# Reshaping a nanobody interface against the sulfurtransferase TusE

The target, bacterial sulfurtransferase TusE: MDTGAGQDGATPQLGRHLRLLAGKEIAFDSEDFFWEFDDWSEAAVRELAKEAGLETMTEDHWKVIHFLRDFYAYNGRAPLNNKLKKGTGLSLLELEGLFPGGLKFGARRLAGLPNPKSCG

The starting binder, a nanobody (VHH): QGQLVESGGGLVQPGGSLRLSCADAGSDFSLYWMAWYRQAPGKERELVATILRSGSTVYADFVKGRFTISRDNAKSTLYLQMNSLKPEDTAMYYCARRDPKPDEDIEYWGQGTRVTVSA

In silico complex, binder last:
Amino acid sequence: MDTGAGQDGATPQLGRHLRLLAGKEIAFDSEDFFWEFDDWSEAAVRELAKEAGLETMTEDHWKVIHFLRDFYAYNGRAPLNNKLKKGTGLSLLELEGLFPGGLKFGARRLAGLPNPKSCG
Amino acid sequence: QGQLVESGGGLVQPGGSLRLSCADAGSDFSLYWMAWYRQAPGKERELVATILRSGSTVYADFVKGRFTISRDNAKSTLYLQMNSLKPEDTAMYYCARRDPKPDEDIEYWGQGTRVTVSA
Repeated sequence: MDTGAGQDGATPQLGRHLRLLAGKEIAFDSEDFFWEFDDWSEAAVRELAKEAGLETMTEDHWKVIHFLRDFYAYNGRAPLNNKLKKGTGLSLLELEGLFPGGLKFGARRLAGLPNPKSCG
Repeated sequence: QGQLVESGGGLVQPGGSLRLSCADAGSDFSLYWMAWYRQAPGKERELVATILRSGSTVYADFVKGRFTISRDNAKSTLYLQMNSLKPEDTAMYYCARRDPKPDEDIEYWGQGTRVTVSA
């Protein structure tokens, strides 16, 4: 029976699953976006990044990830590419080269921003 | 439902400190991101700081390390420790609940507490 305590609200959401990352069970959606923005941690992301082929998270990776998280927490939405370029000081070419899966599904996913298709 | 009551404002000299409190009489305090906003006369209300459910914090650029937002979920209370105050910090300070979901506006504001920084 759904008690409403911490589940997906009024509508069941298929594909929610738990993963053990950095010693904690963390919920994700079917596309492996964080279910809860607040469950994010750098330790969890280091493990996710290795799975995606990023063995080492560089200073530029963390700059982009933290900019995305700070922007979302401040504004309630993800930044457009021009804001991301200005905020990180990185060119679009540099940004596209940093993340397997690109900016939308690589960087956004590792930054723990909501899945655009699951917002609603 | 949200009922937010700010306190702790006052008159202080430049370089001084104040601690603002916001008591949330409503239920579900721990489920929200909480925020402090401020509004100087003739200006638009602006975000000062947000604290997420996890305890993570985000600050406006003008804060520059001088303010610290915190929350005590057991007491349903939000705090803002303000140090190294400047005349530019003079404003009404408001507590707010923020919904983590991007499609909801802030609908729950406190009455505000006045901070005046002057020699």

Numbering runs sequentially along each chain and follows no antibody scheme. The site on TusE combined helical residues (Phe37, Asp38, Tyr72 to Asn75, Arg108) with loop residues (Trp35, Glu36, Gly76 to Ala78, Pro114, Ser118), offering aromatic rings, charges and backbone groups.

All structures here were computed, so every effect on binding is a prediction and not a measurement. Each variant was built from, and compared with, the best design so far, called the incumbent.

## L52W + R53K

The first variant enlarged Leu52 to tryptophan and exchanged Arg53 for lysine, both in CDR2. Their original contacts were unknown, because the starting nanobody could not be placed reliably on TusE. The pair was predicted to be harmful. Placement remained uncertain, and neither substitution could be blamed alone.

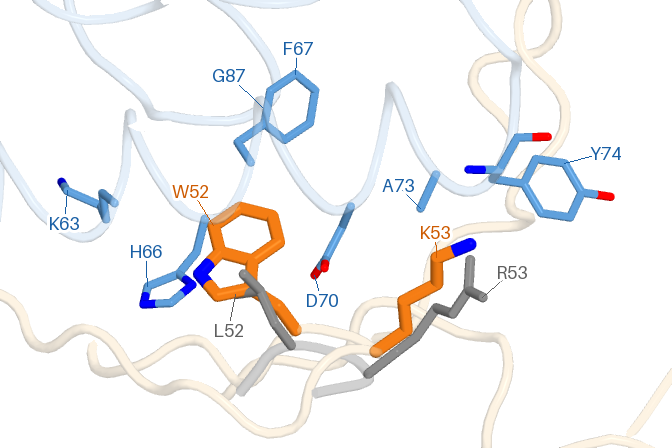
L52W + R53K near target His66, Phe67 and Tyr74, with the old binder overlaid on the new pose, old side chains gray, new ones orange and target residues blue. These views use one predicted model apiece and draw its polar contacts as dashes; the description keeps to bonds found in a majority of the models.

## R53T

Binder Arg53, with no assignable partner, became a short, neutral threonine. This too was predicted to be harmful. No dependable pose emerged to show whether reach or charge mattered.

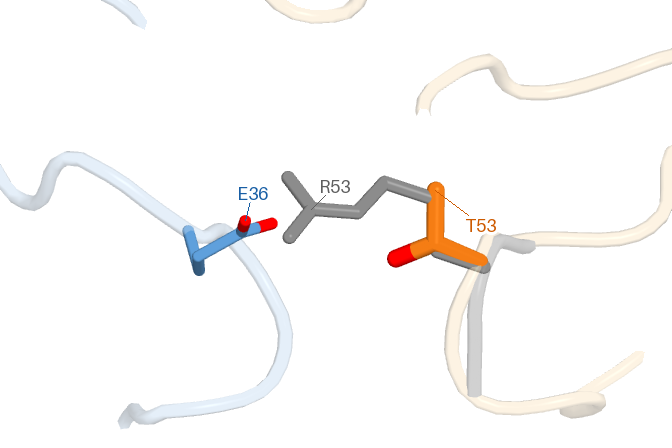
R53T beside target Glu36.

## R98G + P102Y

In CDR3, Arg98 lost its side chain and Pro102 became tyrosine, neither having established contacts. The prediction was harmful, and the starting design stayed. The variant's pose was too uncertain to explain why.

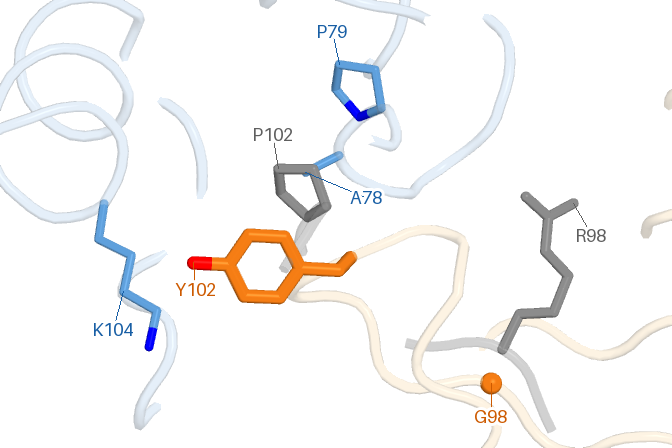
R98G + P102Y with target Ala78, Pro79 and Lys104.

## R98Q

Glutamine replaced binder Arg98, whose partners were still unknown, keeping a polar side chain without the charge. The substitution was predicted to be harmful. Again, there were no trustworthy contacts to interpret.

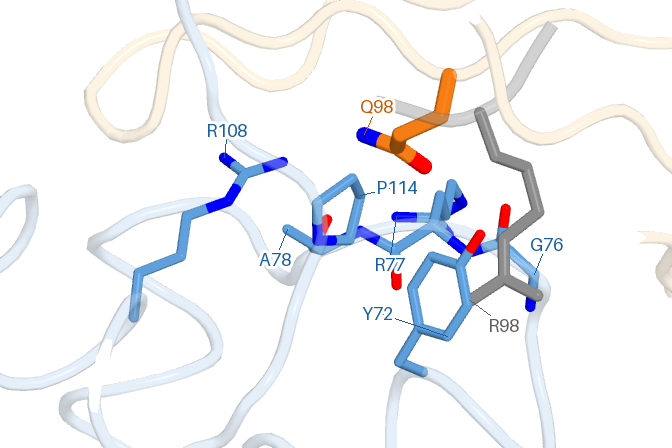
R98Q among target Tyr72, Gly76, Arg77 and Arg108.

## P102I

Binder Pro102, also without known contacts, became isoleucine. Predicted to be helpful, this variant became the incumbent. The nanobody now took a well-defined pose, with the backbone of Ile102 hydrogen-bonded to target Tyr72. Proline restricts the backbone and lacks an amide hydrogen, so replacing it may have let CDR3 fit against that tyrosine.

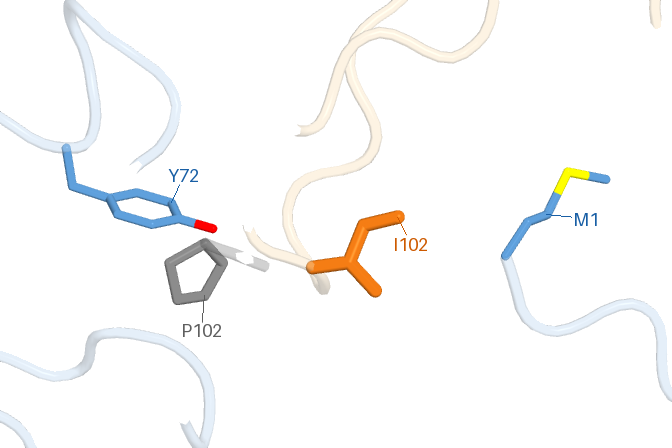
P102I with target Met1 and Tyr72.

## R98I

In the new incumbent, binder Arg98 hydrogen-bonded to the backbone of target Tyr72 and Ala73. Replacing it with isoleucine was predicted to be very harmful. The pose became unreliable, probably because a short hydrocarbon side chain cannot donate hydrogen bonds to backbone carbonyls as arginine does.

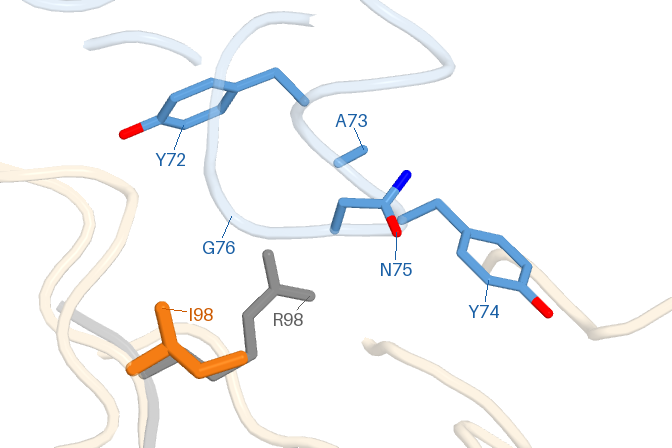
R98I overlaid on the earlier pose, beside target Tyr72 to Gly76.

## D99N

Asp99 in CDR3, which had no consistent contact with TusE, became its neutral counterpart, asparagine. The change was predicted to be helpful and was carried forward with P102I. The backbone of Asn99 hydrogen-bonded to target Tyr72, while binder Asp105 gained packing and a hydrogen bond with the same tyrosine. Removing a charge from this acidic loop may have helped it settle around the ring.

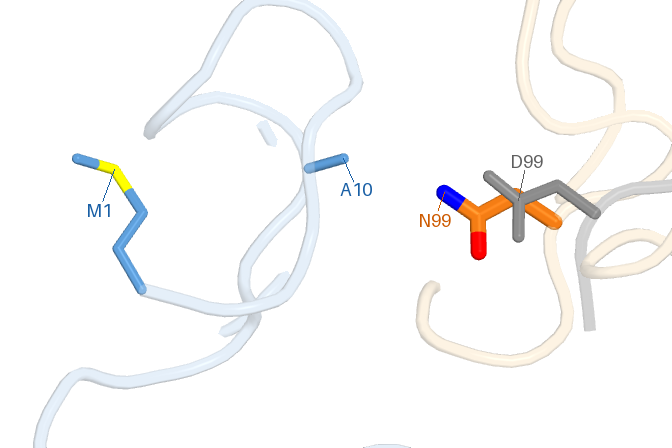
D99N with target Met1 and Ala10.

## W33K

Trp33 in CDR1 lay against target Phe37, Tyr72 and Ala73 and hydrogen-bonded to target Asp38. Lysine in its place was predicted to be severely harmful. No reliable pose remained. Although lysine could in principle pair with the aspartate, it probably could not replace the broad, flat indole surface.

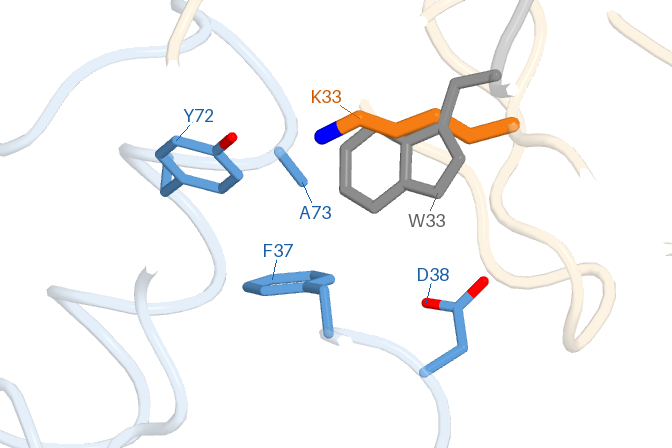
W33K with target Phe37, Asp38, Tyr72 and Ala73.

## R98D

Aspartate reversed the charge of binder Arg98, the hydrogen-bond donor to the backbone of target Tyr72 and Ala73. The predicted effect was very harmful, and the binder could no longer be placed with confidence. A carboxylate would be expected to repel the carbonyl oxygens that arginine had engaged.

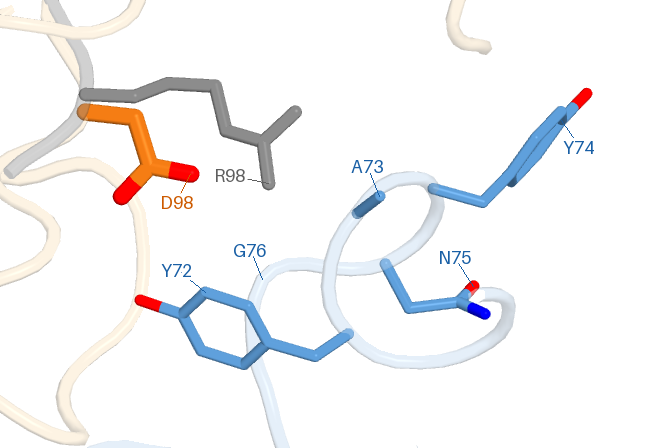
R98D overlaid on the earlier pose, beside target Tyr72 to Gly76.

## Y32F

Tyr32 in CDR1 made no lasting contact with TusE, and phenylalanine removed only its hydroxyl. This was predicted to be harmless but brought no clear gain, so the incumbent kept tyrosine. Phe32 was equally disengaged, suggesting that the hydroxyl contributed little.

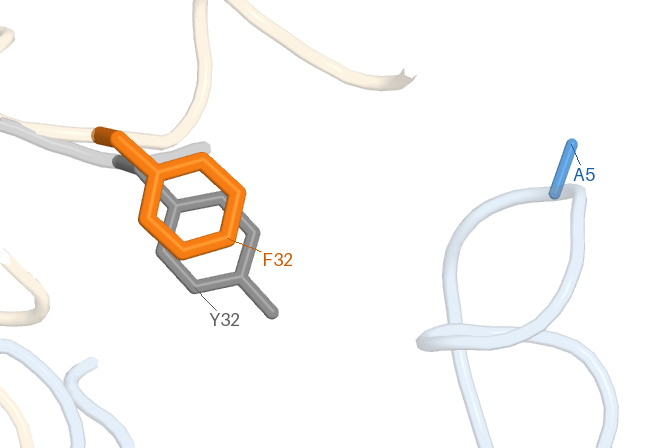
Y32F near target Ala5.

## I102L

Binder Ile102 rested against target Ser118 and hydrogen-bonded through its backbone to target Tyr72. Its isomer leucine was predicted to be harmful. The backbone bond survived but the Ser118 packing did not, suggesting that the position of the side chain's branch mattered.

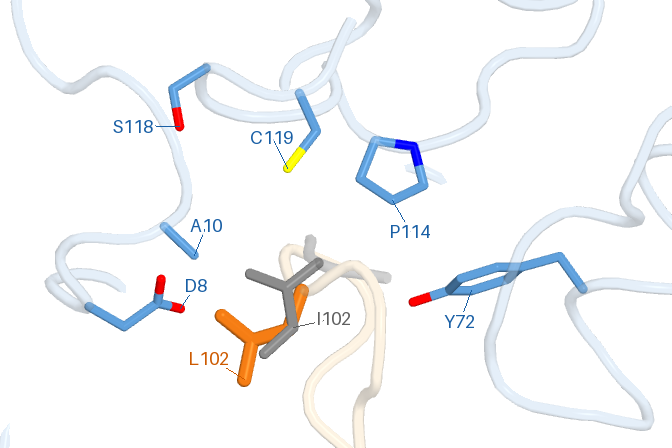
I102L with target Tyr72, Pro114, Ser118 and Cys119.

## K101R + E104P

In CDR3, Lys101 became arginine and Glu104 became proline. The lysine had formed a salt bridge with target Glu36 and hydrogen bonds to the backbone of target Trp35 and, through its own backbone, to target Ser118. The glutamate had shared a backbone hydrogen bond with target Gly76.

Together the substitutions were predicted to be helpful, and both entered the incumbent. Those polar contacts gave way to Arg101 packing against target Trp35, while Pro104 only grazed target Gly76 and Arg77. Binder Asp103 gained packing against target Tyr72, and binder Ser54 lost its backbone bond to target Asp38. Arginine's flat guanidinium suits an aromatic neighbor and proline may have stiffened the loop, but neither was tested alone.

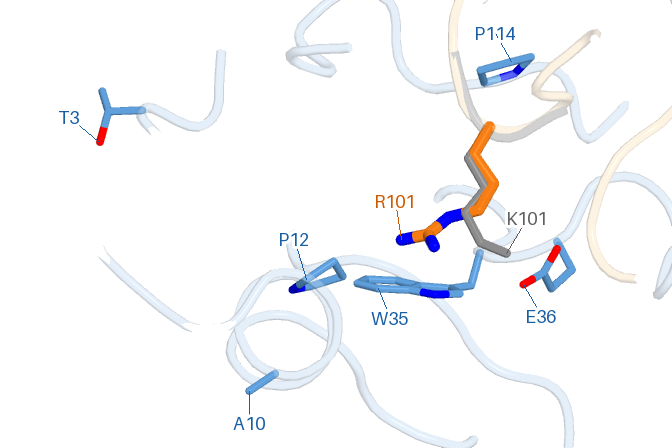
K101R with target Trp35, Glu36 and Pro114.

## W33R + I102A

Arginine replaced binder Trp33, which contacted target Phe37, Asp38, Tyr72 and Ala73, and alanine replaced binder Ile102, whose backbone bonded to that tyrosine. The combination was predicted to be strongly harmful.

Arg33 touched target Phe37 and formed a salt bridge with target Asp38, and Ala102 kept the backbone bond. However, binder Val58 lost its packing against target Tyr74, and binder Asp105 its hydrogen bond to target Tyr72. The salt bridge apparently could not offset the lost contacts, though either substitution may have contributed.

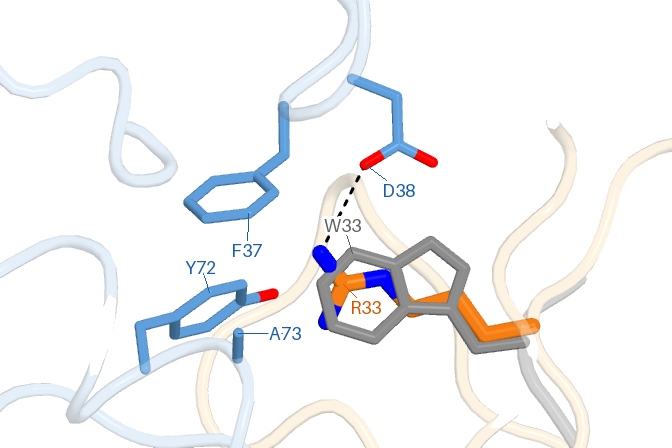
W33R with target Phe37, Asp38, Tyr72 and Ala73.

## I102W + D103W

Binder Ile102 and Asp103 both became tryptophan. Ile102 had supplied its backbone bond to target Tyr72. Asp103 had packed against target Tyr72 and Arg77, hydrogen-bonded to the backbone of target Ala78 and formed a salt bridge with target Arg108.

This variant was predicted to be very harmful. Trp102 merely brushed target Thr11, and Trp103 lay against target Gly76 and Arg77 without the aspartate's polar bonds. Binder Arg98 and Asp105 lost their hold on target Tyr72, although binder Ser54 and Pro100 gained backbone bonds to target Asp38 and Tyr72, respectively. The added bulk and missing charge probably disrupted a closely fitted loop.

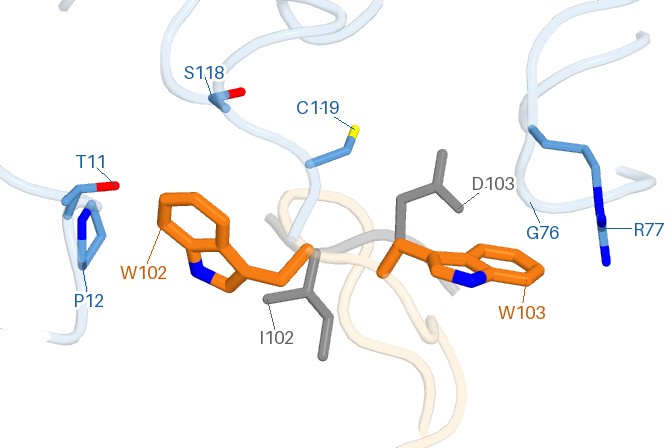
I102W + D103W with target Thr11, Gly76, Arg77 and Ser118.

## D105S

Binder Asp105 packed against target Tyr72 and Gly76, hydrogen-bonding to the tyrosine and, backbone to backbone, to the glycine. Shortening it to serine was predicted to be highly harmful. Ser105 held no stable contact, and the return of binder Ser54's backbone bond to target Asp38 did not compensate. Serine likely lacked the reach and acceptor strength of the carboxylate.

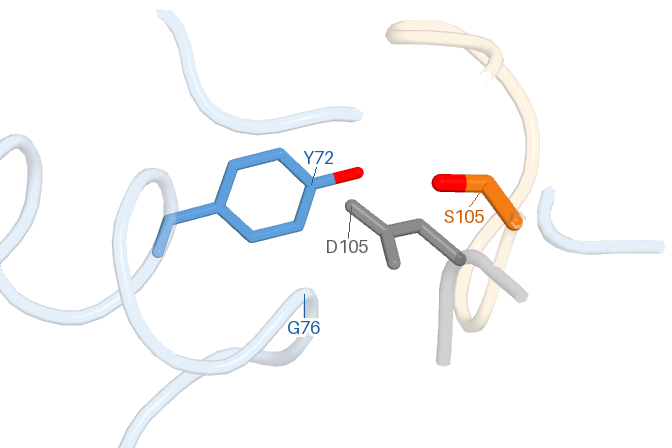
D105S beside target Tyr72 and Gly76.

## I102F

Phenylalanine replaced binder Ile102, whose steady contact in this incumbent was its backbone bond to target Tyr72. A harmful effect was predicted. That bond persisted and binder Pro100 gained its own to the same tyrosine, so the contacts did not explain the result. Isoleucine's branching next to the backbone may have suited the loop's shape better.

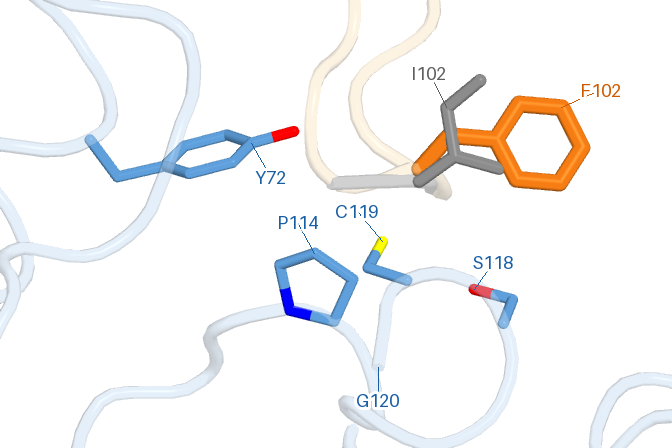
I102F with target Tyr72, Pro114 and Ser118.

## P100L

Binder Pro100, which only skimmed target Phe37, Tyr72 and Pro114, became leucine. The substitution was predicted to be very harmful. The pose shifted, with Leu100 packing against target Ala5 and Tyr72 and bonding through its backbone to target Thr3, while binder Leu52 met target Phe37. Binder Arg98, Ile102 and Asp103 each lost a contact with target Tyr72, suggesting that proline had held the loop in register.

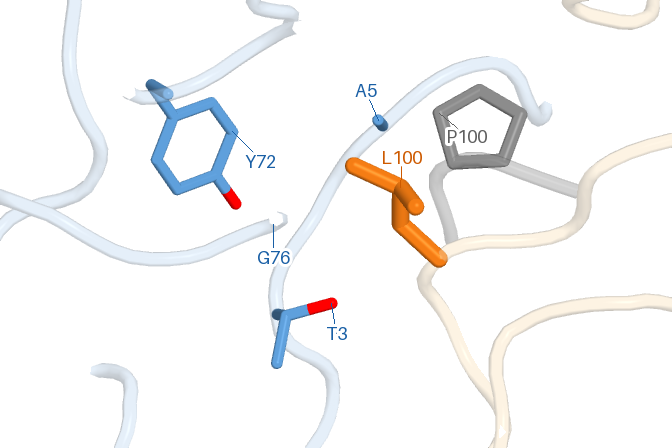
P100L with target Thr3, Ala5, Tyr72 and Gly76.

## W33H + D105H

Histidines replaced binder Trp33, which covered target Phe37, Asp38, Tyr72 and Ala73, and binder Asp105, which held target Tyr72 and Gly76. The pair was predicted to be severely harmful, and no credible pose remained. Histidine offers less surface than tryptophan and lacks aspartate's negative charge, so both anchors may have weakened.

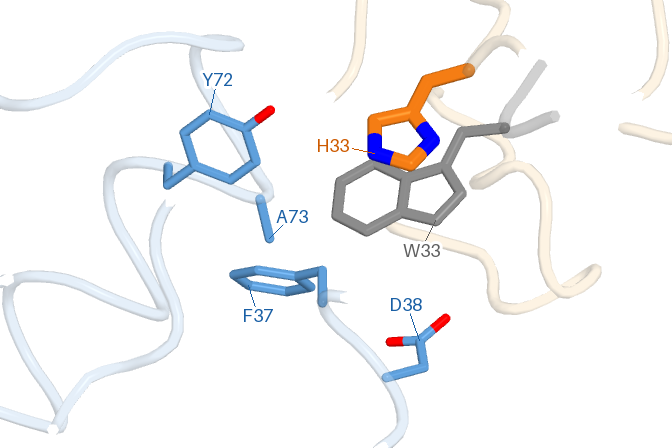
W33H with target Phe37, Asp38, Tyr72 and Ala73.

## N99P

Binder Asn99, by now in only light contact with target Tyr72, became proline. This was predicted to be very harmful. The pose became uncertain, perhaps because proline forced a backbone geometry that CDR3 could not accommodate.

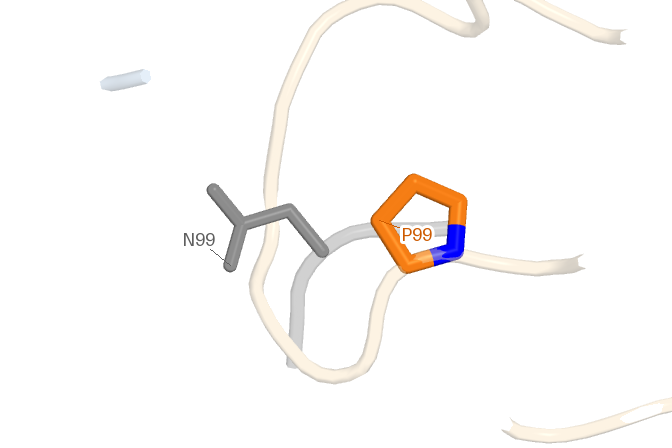
N99P, with no target residue close enough to be drawn.

## The resulting design

The best design carried D99N + K101R + P102I + E104P. It was predicted to bind far better than the start, and its interface was modelled with confidence.

Its sequence: QGQLVESGGGLVQPGGSLRLSCADAGSDFSLYWMAWYRQAPGKERELVATILRSGSTVYADFVKGRFTISRDNAKSTLYLQMNSLKPEDTAMYYCARRNPRIDPDIEYWGQGTRVTVSA

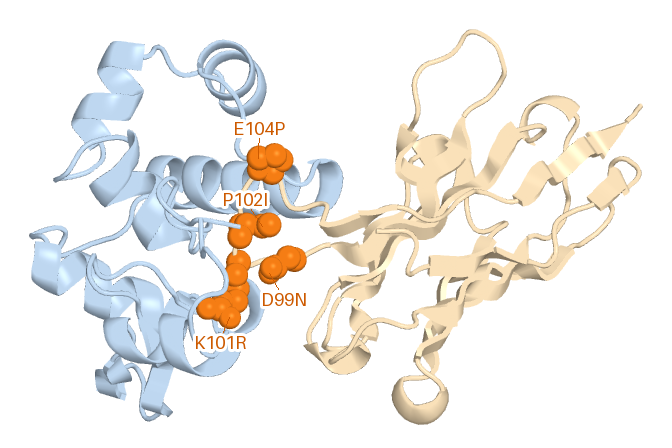
The whole final complex, with TusE pale blue, the nanobody pale orange and the side chains that differ from the start as orange spheres.

## What TusE wants from a binder

The predictions favored a binder that surrounded target Tyr72. At binder position 33, they favored tryptophan, broad enough to cover target Phe37, Tyr72 and Ala73 while hydrogen-bonding to target Asp38. Position 98 called for arginine, a long donor reaching the backbone of target Tyr72 and Ala73. Aspartate suited position 105, against target Tyr72 and Gly76, and apparently position 103, opposite target Arg108, although that position was never changed alone. Around this core, binder Arg53 paired with target Glu36, binder Arg101 lay against target Trp35, and binder Leu47 and Val58 gave target Tyr74 a hydrophobic surface.

The shape of CDR3 appeared to matter as well. The predictions favored neutral asparagine at 99, proline at 100, isoleucine at 102 and, together with Arg101, proline at 104. They disfavored trading Trp33 for a positive charge, replacing Arg98, shortening Asp105, crowding positions 102 and 103 with large rings, and placing proline at 99 or 102.